# Side-chain changes at an antibody interface with an ABM domain-containing protein

The target was an ABM domain-containing protein from Alphaproteobacteria, possibly represented by a single domain: MSLSVFATIHPKPDCFDEARDAILGILDDTRAEAGCQHFTLHRNADSGTLHLTEIWDDQAAFDAHHAQAYTRAVFERYEHLLAAPVKLTFMHPLA

The starting binder was an antibody Fv: VH: QVQLQQSGPRLVRPSQTLSLTCAISGDSSRSGLKWLSWIRQSPSRGLEWLGRTLGRLFDYNDYAVSVKSRITVNPDTSRNQFTLQLNSVTPEDTALYYCARSVLLGKSLVLAYWGQGTLVTVSS VL: QSALTQPASVSGSPGQSITISCTGTSSDVGLLDSISWYQQHPDKAPKVLLYDVSKRPSGVSSRFSGSKSGNTASLTISGLQAEDQADYHCSSYDSDLGVVFGGGTKLTVL

The two are predicted to dock like this:
Amino acid sequence: MSLSVFATIHPKPDCFDEARDAILGILDDTRAEAGCQHFTLHRNADSGTLHLTEIWDDQAAFDAHHAQAYTRAVFERYEHLLAAPVKLTFMHPLA
Amino acid sequence: QVQLQQSGPRLVRPSQTLSLTCAISGDSSRSGLKWLSWIRQSPSRGLEWLGRTLGRLFDYNDYAVSVKSRITVNPDTSRNQFTLQLNSVTPEDTALYYCARSVLLGKSLVLAYWGQGTLVTVSS
Amino acid sequence: QSALTQPASVSGSPGQSITISCTGTSSDVGLLDSISWYQQHPDKAPKVLLYDVSKRPSGVSSRFSGSKSGNTASLTISGLQAEDQADYHCSSYDSDLGVVFGGGTKLTVL
């Protein structure tokens, strides 16, 4: 059963561009992962937050993505860029 | 390799908050995402999962319905550890408490690494 | 309330095979698809024996096997040894309850 994820990223005010670019830098590699069905970065229209919409084949695919060197590098940078932890909502499709 | 070391008081009075800490060493994973749980065990209830968190970079908690109104599981942002707080304890909360870290095996998140256990008694 | 039911105890003699059952009690049909089994010796934390019904982690003896039929998962221990005397727990993830454990089964080796 596929796993849908909605992520909310809270950059510090001075760190929006760097937080955005860190994710943009891994889009091609992430989308090429065998278990990735969907991975799209958005900015909030009204705030300084970034959002990911993601669909993975299963939990194993999501965890494999987070084990990739390029993903780990993003989160090492994020230790210095975020005003708050990344909020994750795990979902399963109803339709 | 990965080791979990627990600390905290063994005796807590009714109505107080039970607080335990779990320190993680032997870092075999550099992932920012970690599945970290608290579990307790008593003769009357067996093993009872209480809740889990994903680590300090993530705001996500999953709590057992039986304790959801009283529990908080927090990562410590300055140390490689996480904590359990269980509010308003009663003697029914007397149990052996474990922390644990899951790993993904096949399609299962299994509780692969466990702390040594802390027997907590709730009594006057 | 547990969604997984186990017998309280089972016993066997050295060299025999024994089976411990784990029965789903909820309407969640998928509950048993990713059953895990844990072994727990006295005064020790549980240790993973099986995952995904029948798969063994590295280092776990092939004497431990798992299966599922209908609403029941089973752990079978062949060639029973004294060191197998322990508590055995089945576990899974329930979409409403989170991580669930069976009540545990005490295995006595006679």

Binder residues are labelled VH or VL, and all others belong to the target. Numbering is sequential along each chain. All structures and binding effects described here were computed rather than measured.

The site combined a helical surface of the target, including Asp63, His66, Arg72, Phe75 and Glu79, with a segment running from Pro85 to Phe90. In the starting model, VH Leu57 and VH Asp59 of CDR-H2 formed main-chain hydrogen bonds with the backbone of target Val86. Between them, VH Phe58 lay against target His66, Phe75, Val86 and Leu88. VH Tyr60 covered target Leu88 and Phe90, VH Arg56 formed a salt bridge with target Glu79, and VH Leu33 of CDR-H1 rested on target His66.

Each round was made from, and compared with, the best design so far, termed the baseline.

## CDR-H1 and neighbouring loops

Round 1 combined VH S31G, Y60R and L104Y, and the variant greatly underperformed in silico. Originally, VH Ser31 had grazed target Arg72, VH Tyr60 had covered Leu88 and Phe90, and VH Leu104 had lacked a consistent partner. The variant could not be placed reliably on the target. Putting a charged arginine over a hydrophobic patch was a plausible cause, although the changes were not separated.

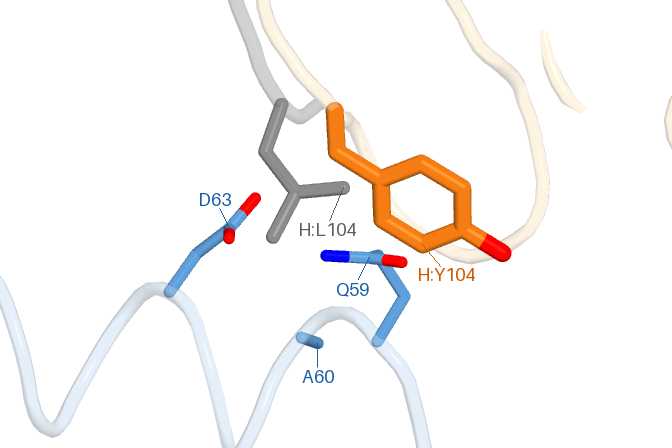
VH L104Y near target Gln59, Ala60 and Asp63, with the variant superimposed on the earlier pose (old side chain gray, new side chain orange, target residues blue). The close-ups each come from a single predicted structure, whose polar contacts are dashed; some don't hold up in repeat predictions, and the text doesn't count them.

Round 2 introduced VH S31T with VL Y93F and S95E, a set predicted to be beneficial. Whereas serine had only brushed target Arg72, VH Thr31 packed against Glu79, perhaps helped by its extra methyl group. In CDR-L3, VL Glu95 reached target His92, where serine had made no lasting contact, while neither aromatic residue at VL 93 engaged the target steadily. No single change could be credited, and all three entered the baseline.

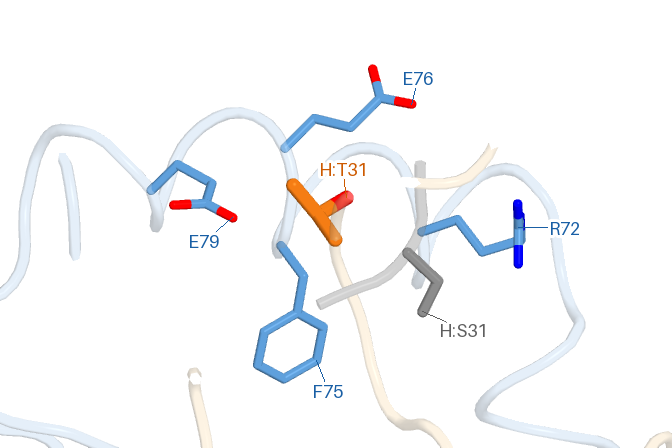
VH S31T beside target Arg72, Phe75, Glu76 and Glu79, with the old binder superimposed on the new pose.

In round 3, VH W35E and VL F93E were predicted to destabilize the complex severely. VH Trp35 had hydrogen-bonded to target Asp63 and lain against both Asp63 and Phe90, whereas VL Phe93 had no steady partner. No dependable binding mode emerged afterwards. Glutamate at VH 35 removed a broad ring and would have faced another carboxylate, making it the likelier source of the loss.

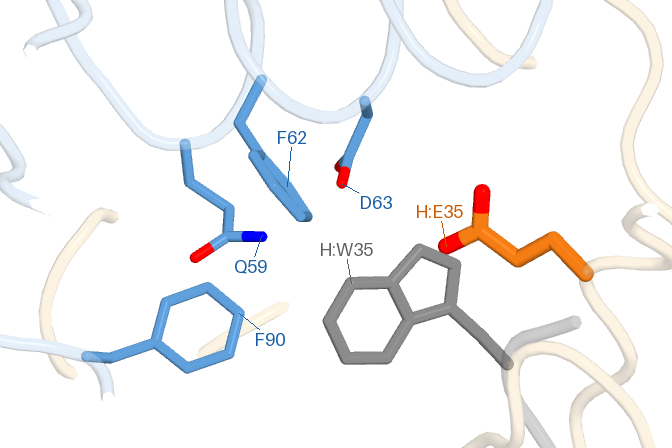
VH W35E with target Gln59, Phe62, Asp63 and Phe90.

Round 4 tested VH T31Q alone, and the modelled interaction became much weaker. Glutamine lay against target Arg72 instead of Glu79, and other contacts shifted. VH Trp35 replaced VH Leu33 against target His66, VH Leu104 exchanged Asp63 for Ala67, and VH Arg52 gained a salt bridge with Asp63. The longer side chain may have seated the loops less favorably, at a cost the new contacts did not repay.

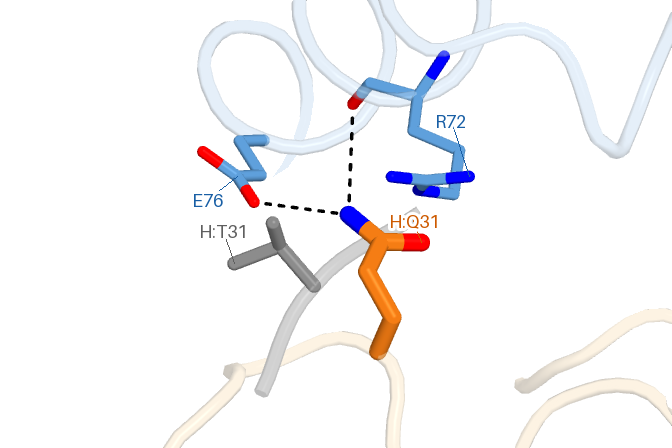
VH T31Q near target Arg72 and Glu76, with the old binder superimposed on the new pose.

Round 5 brought together VH S29R, F58Y and D59L, which were predicted to be strongly deleterious. VH Ser29 had scarcely reached target Arg72, and arginine now placed a second positive charge beside it. VH Tyr58 kept the phenylalanine contacts and added a hydrogen bond to target His66. VH Leu59 retained the backbone bond to Val86 and the contact with Lys87, and also touched Pro85, but no longer offered that lysine an opposite charge.

Elsewhere, the VH Gly32 backbone bonded to target Glu79, VH Leu33 reached Thr71 and Arg72, and VH Leu104 left Asp63. Poorer electrostatics may have outweighed the added packing.

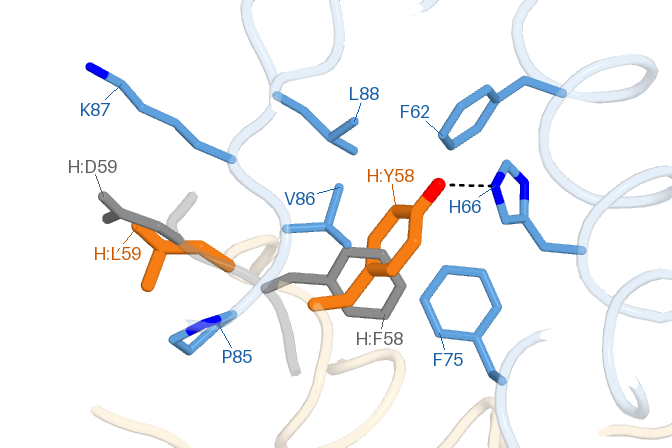
VH F58Y and D59L among target His66, Phe75, Pro85, Val86, Lys87 and Leu88.

## CDR-L2, CDR-H3 and the helical surface

The round 6 variant, VL V53A, underperformed the baseline in silico. Neither valine nor alanine at this CDR-L2 position touched the target consistently, so the contacts did not explain the result.

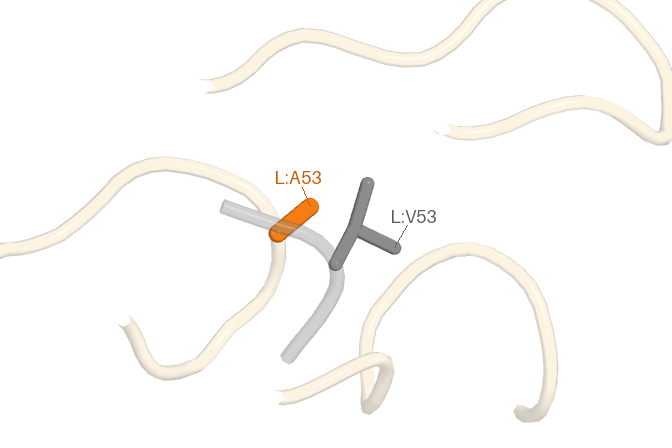
VL V53A, with no target residue close enough to be drawn.

With VH L109W in round 7, the modelled interaction grew weaker. Leucine had rested against target Asp63, and tryptophan preserved that contact while adding a hydrogen bond to it. However, VH Leu104 lost contact with target Ala64, suggesting that the bulky indole disturbed the fit of CDR-H3.

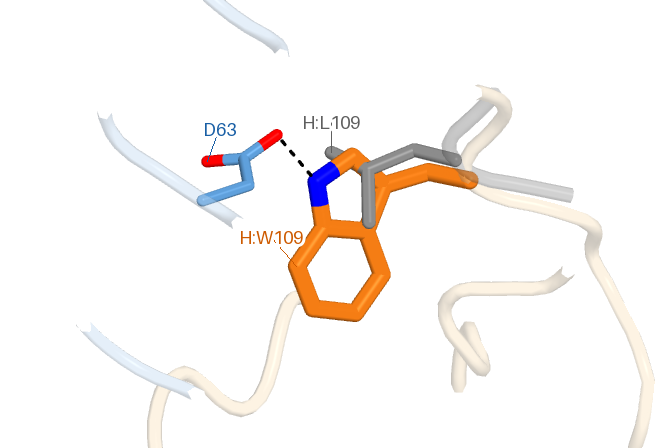
VH L109W beside target Asp63.

Round 8 comprised VH T31H, L54M and L104V and was predicted to destabilize the complex markedly. VH Met54 packed against target Phe62 and Leu88, where leucine had only skimmed Leu88. VH Val104 added Ala67 to the existing contacts with Asp63 and Ala64, and VH Leu57 reached Tyr78. VH His31, however, gave up target Glu79 for a marginal contact with Arg72. The resemblance to round 4 implicated position 31, without excluding the other changes.

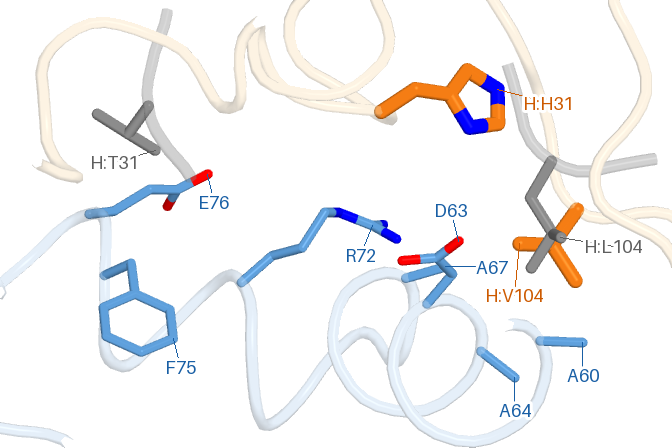
VH L104V and T31H with target Asp63, Ala64, Ala67, Arg72 and nearby residues.

## CDR-H2 along the Pro85–Phe90 segment

Round 9 paired VH D59K with Y60L, and the variant underperformed by a wide margin in silico. VH Asp59 had bonded to the backbone of target Val86 and lain beside Lys87, while VH Tyr60 had covered Leu88 and Phe90. The variant's position on the target was uncertain. Lysine could have repelled Lys87, and leucine offered less surface than the aromatic ring it replaced.

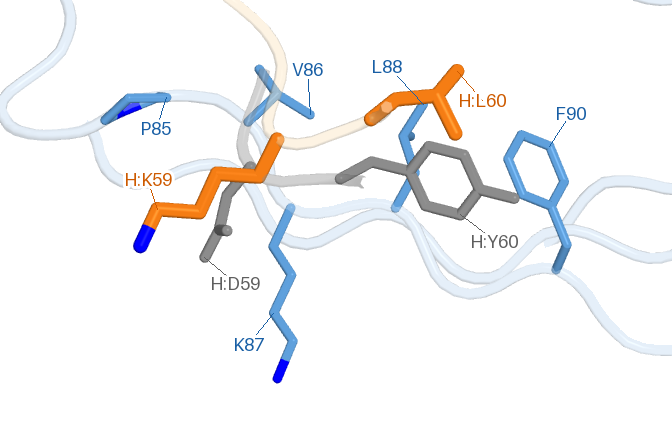
VH D59K and Y60L along target Pro85, Val86, Lys87, Leu88 and Phe90.

In round 10, VH F58Y and Y60W made the modelled interaction much weaker. Both new rings retained their predecessors' contacts, and VH Tyr58 again hydrogen-bonded to target His66. VH Gly32 gained a backbone bond to Glu79 and VH Leu33 met Arg72 and Phe75, while VH Leu104 lost Asp63. These contacts did not readily explain so large a decline. Because round 5 also contained F58Y, a cost for burying its hydroxyl was one possibility, but that change was never tested alone.

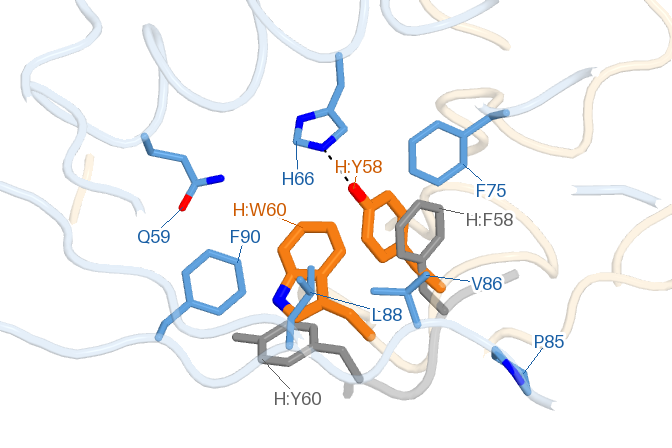
VH F58Y and Y60W facing target His66, Phe75, Val86, Leu88 and Phe90.

The round 11 changes, VH R56V and D59Y, were predicted to be highly deleterious. In the baseline, VH Arg56 had only lightly touched target Glu79 and Pro85, and VH Asp59 had engaged Val86 and Lys87. No trustworthy arrangement was obtained for the variant. Each change removed a charge complementary to a nearby target residue, which may have helped to align the loop.

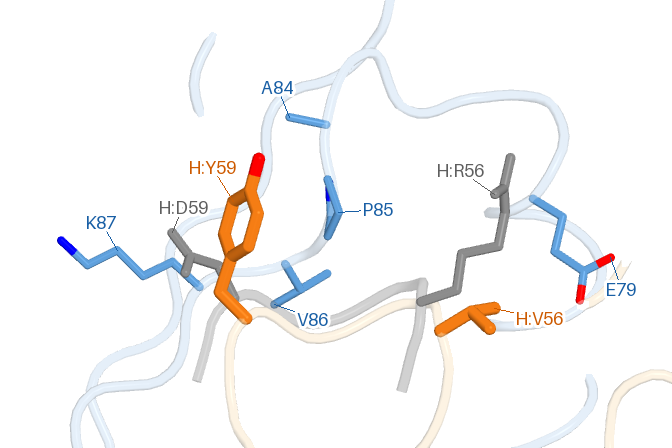
VH D59Y and R56V near target Glu79, Pro85, Val86 and Lys87.

## The VH loops around Arg72 and Phe75

Round 12 examined VH T31W, which underperformed substantially in silico. The threonine contact with target Glu79 disappeared, and tryptophan merely grazed Arg72, although VH Leu57 gained Tyr78. Together with the glutamine and histidine variants, this suggested that larger side chains fitted poorly at VH 31.

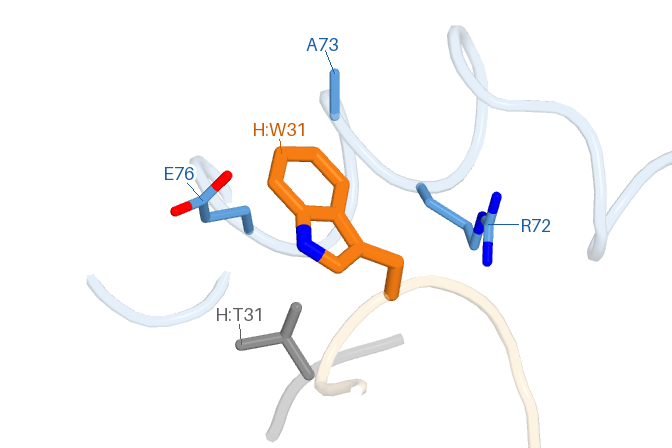
VH T31W near target Arg72, Ala73 and Glu76, with the old binder superimposed on the new pose.

In round 13, VH L33Y, W35A and L57K were predicted to destabilize the complex greatly. VH Leu33 had contacted target Phe62 and His66, VH Trp35 had engaged Asp63 and Phe90, and VH Leu57 had lain on Phe75 while bonding to the Val86 backbone. The variant had no well-defined placement. Crowding at VH 33, a cavity at VH 35 and a charge against target Phe75 could each have contributed.

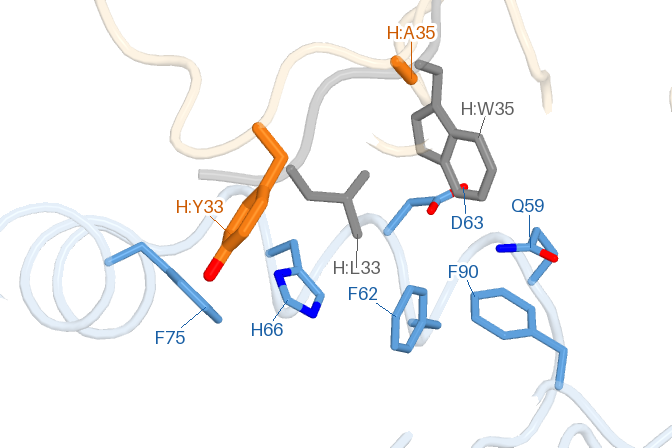
VH L33Y and W35A near target Phe62, Asp63, His66 and Phe90, with the variant superimposed on the earlier pose.

Round 14 combined VH F58M and K107I, and the modelled interaction became stronger. Methionine kept the contacts with target Phe75, Val86 and Leu88 but relinquished His66. VH Lys107 had brushed target Ala60, whereas isoleucine had no regular partner. VH Leu33 gained Thr71, Arg72 and Phe75, and VH Leu104 lost Asp63. A flexible, nonpolar methionine may have suited the patch better than a rigid ring, but its effect was not isolated, and similar shifts of VH Leu33 had accompanied losses in rounds 5 and 10. Both changes were carried forward.

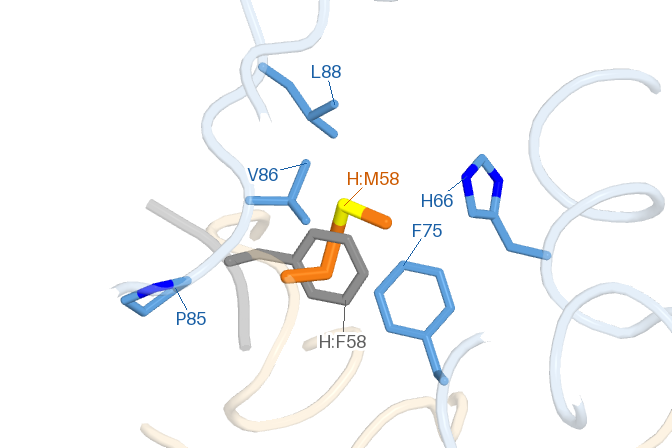
VH F58M among target His66, Phe75, Pro85, Val86 and Leu88.

VH L57N, the sole change in round 15, was predicted to be strongly deleterious. Leucine had packed against target Phe75, Tyr78 and Glu79 while its main chain bonded to Val86. With asparagine, the complex could not be modelled with confidence. Since asparagine could in principle make the same backbone bond, the result pointed to a need for the hydrophobic side chain.

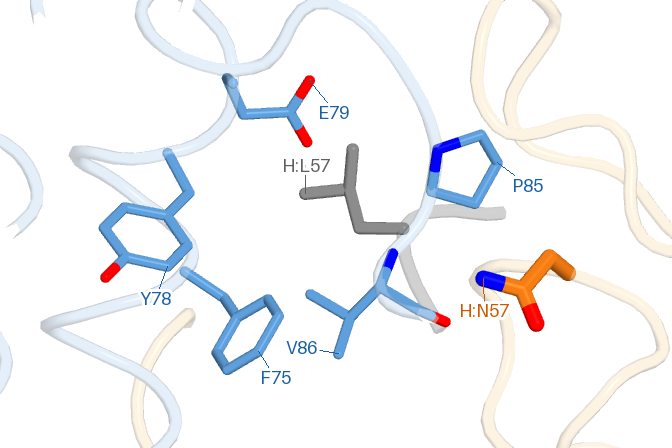
VH L57N near target Phe75, Tyr78, Glu79 and Val86, with the variant superimposed on the earlier pose.

Round 16 introduced VH R101E, which was predicted to stabilize the complex. Arginine at this CDR-H3 position had stood close to the equally positive target Arg72. Glutamate made only glancing contact with that residue, so relief of repulsion was a likelier explanation than a new salt bridge. VL Glu95 also gained a hydrogen bond to the backbone of target Ala60, although VH Lys34 now brought its own positive charge near Arg72. The change was retained.

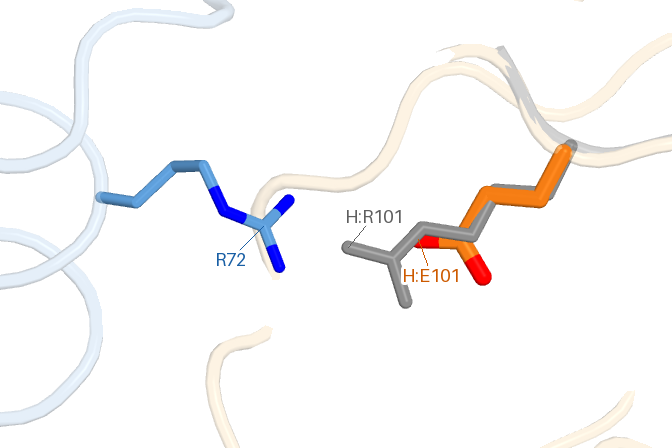
VH R101E beside target Arg72.

## The assembled interface

The round 16 design was the best overall and far outperformed the starting Fv in silico. It carried VH S31T, F58M, R101E and K107I, together with VL Y93F and S95E, and its interface was predicted with confidence.

Its sequence was: VH: QVQLQQSGPRLVRPSQTLSLTCAISGDSSRTGLKWLSWIRQSPSRGLEWLGRTLGRLMDYNDYAVSVKSRITVNPDTSRNQFTLQLNSVTPEDTALYYCAESVLLGISLVLAYWGQGTLVTVSS VL: QSALTQPASVSGSPGQSITISCTGTSSDVGLLDSISWYQQHPDKAPKVLLYDVSKRPSGVSSRFSGSKSGNTASLTISGLQAEDQADYHCSSFDEDLGVVFGGGTKLTVL

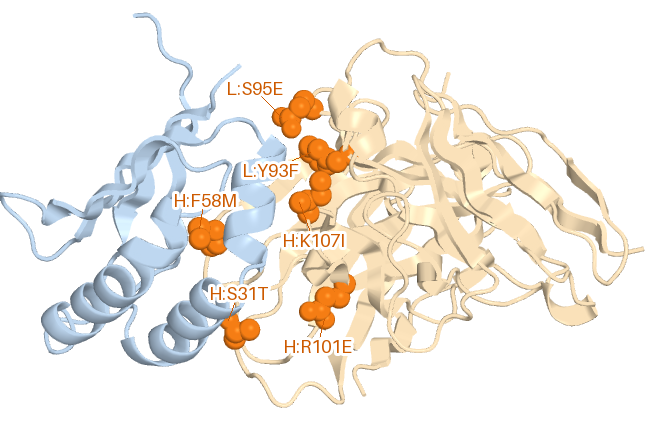
The final complex, with the target in pale blue, the binder in pale orange and the side chains that differ from the start as orange spheres.

The predictions favored a CDR-H2 that paired with the backbone of target Val86 through VH 57 and 59 and covered the surrounding hydrophobic surface. Leucine at VH 57, against Phe75 and Tyr78, was supported by a single-change comparison. Nonpolar methionine at VH 58, aspartate at VH 59 and tyrosine at VH 60, over Phe62, Leu88 and Phe90, were supported only by combined changes.

On the helical surface, the preferred model placed hydrophobic VH Leu33 against target His66, Thr71, Arg72 and Phe75, and VH Leu104 against Ala64. Target Asp63 was met by the ring of VH Trp35 and a salt bridge from VH Arg52, while VL Phe93 and VL Glu95 engaged the edge around Gln59. The predictions also favored a compact threonine at VH 31, and glutamate over arginine at VH 101, near target Arg72.

They disfavored bulk at VH 31 or 109, a polar residue at VH 57, and combinations that removed VH Trp35 or added positive charge beside target Arg72 or Lys87. Extra hydrogen bonds or packing contacts were not sufficient for a predicted gain. Overall, the models favored well-fitted hydrophobic side chains, preserved backbone pairing and compatible charges around them.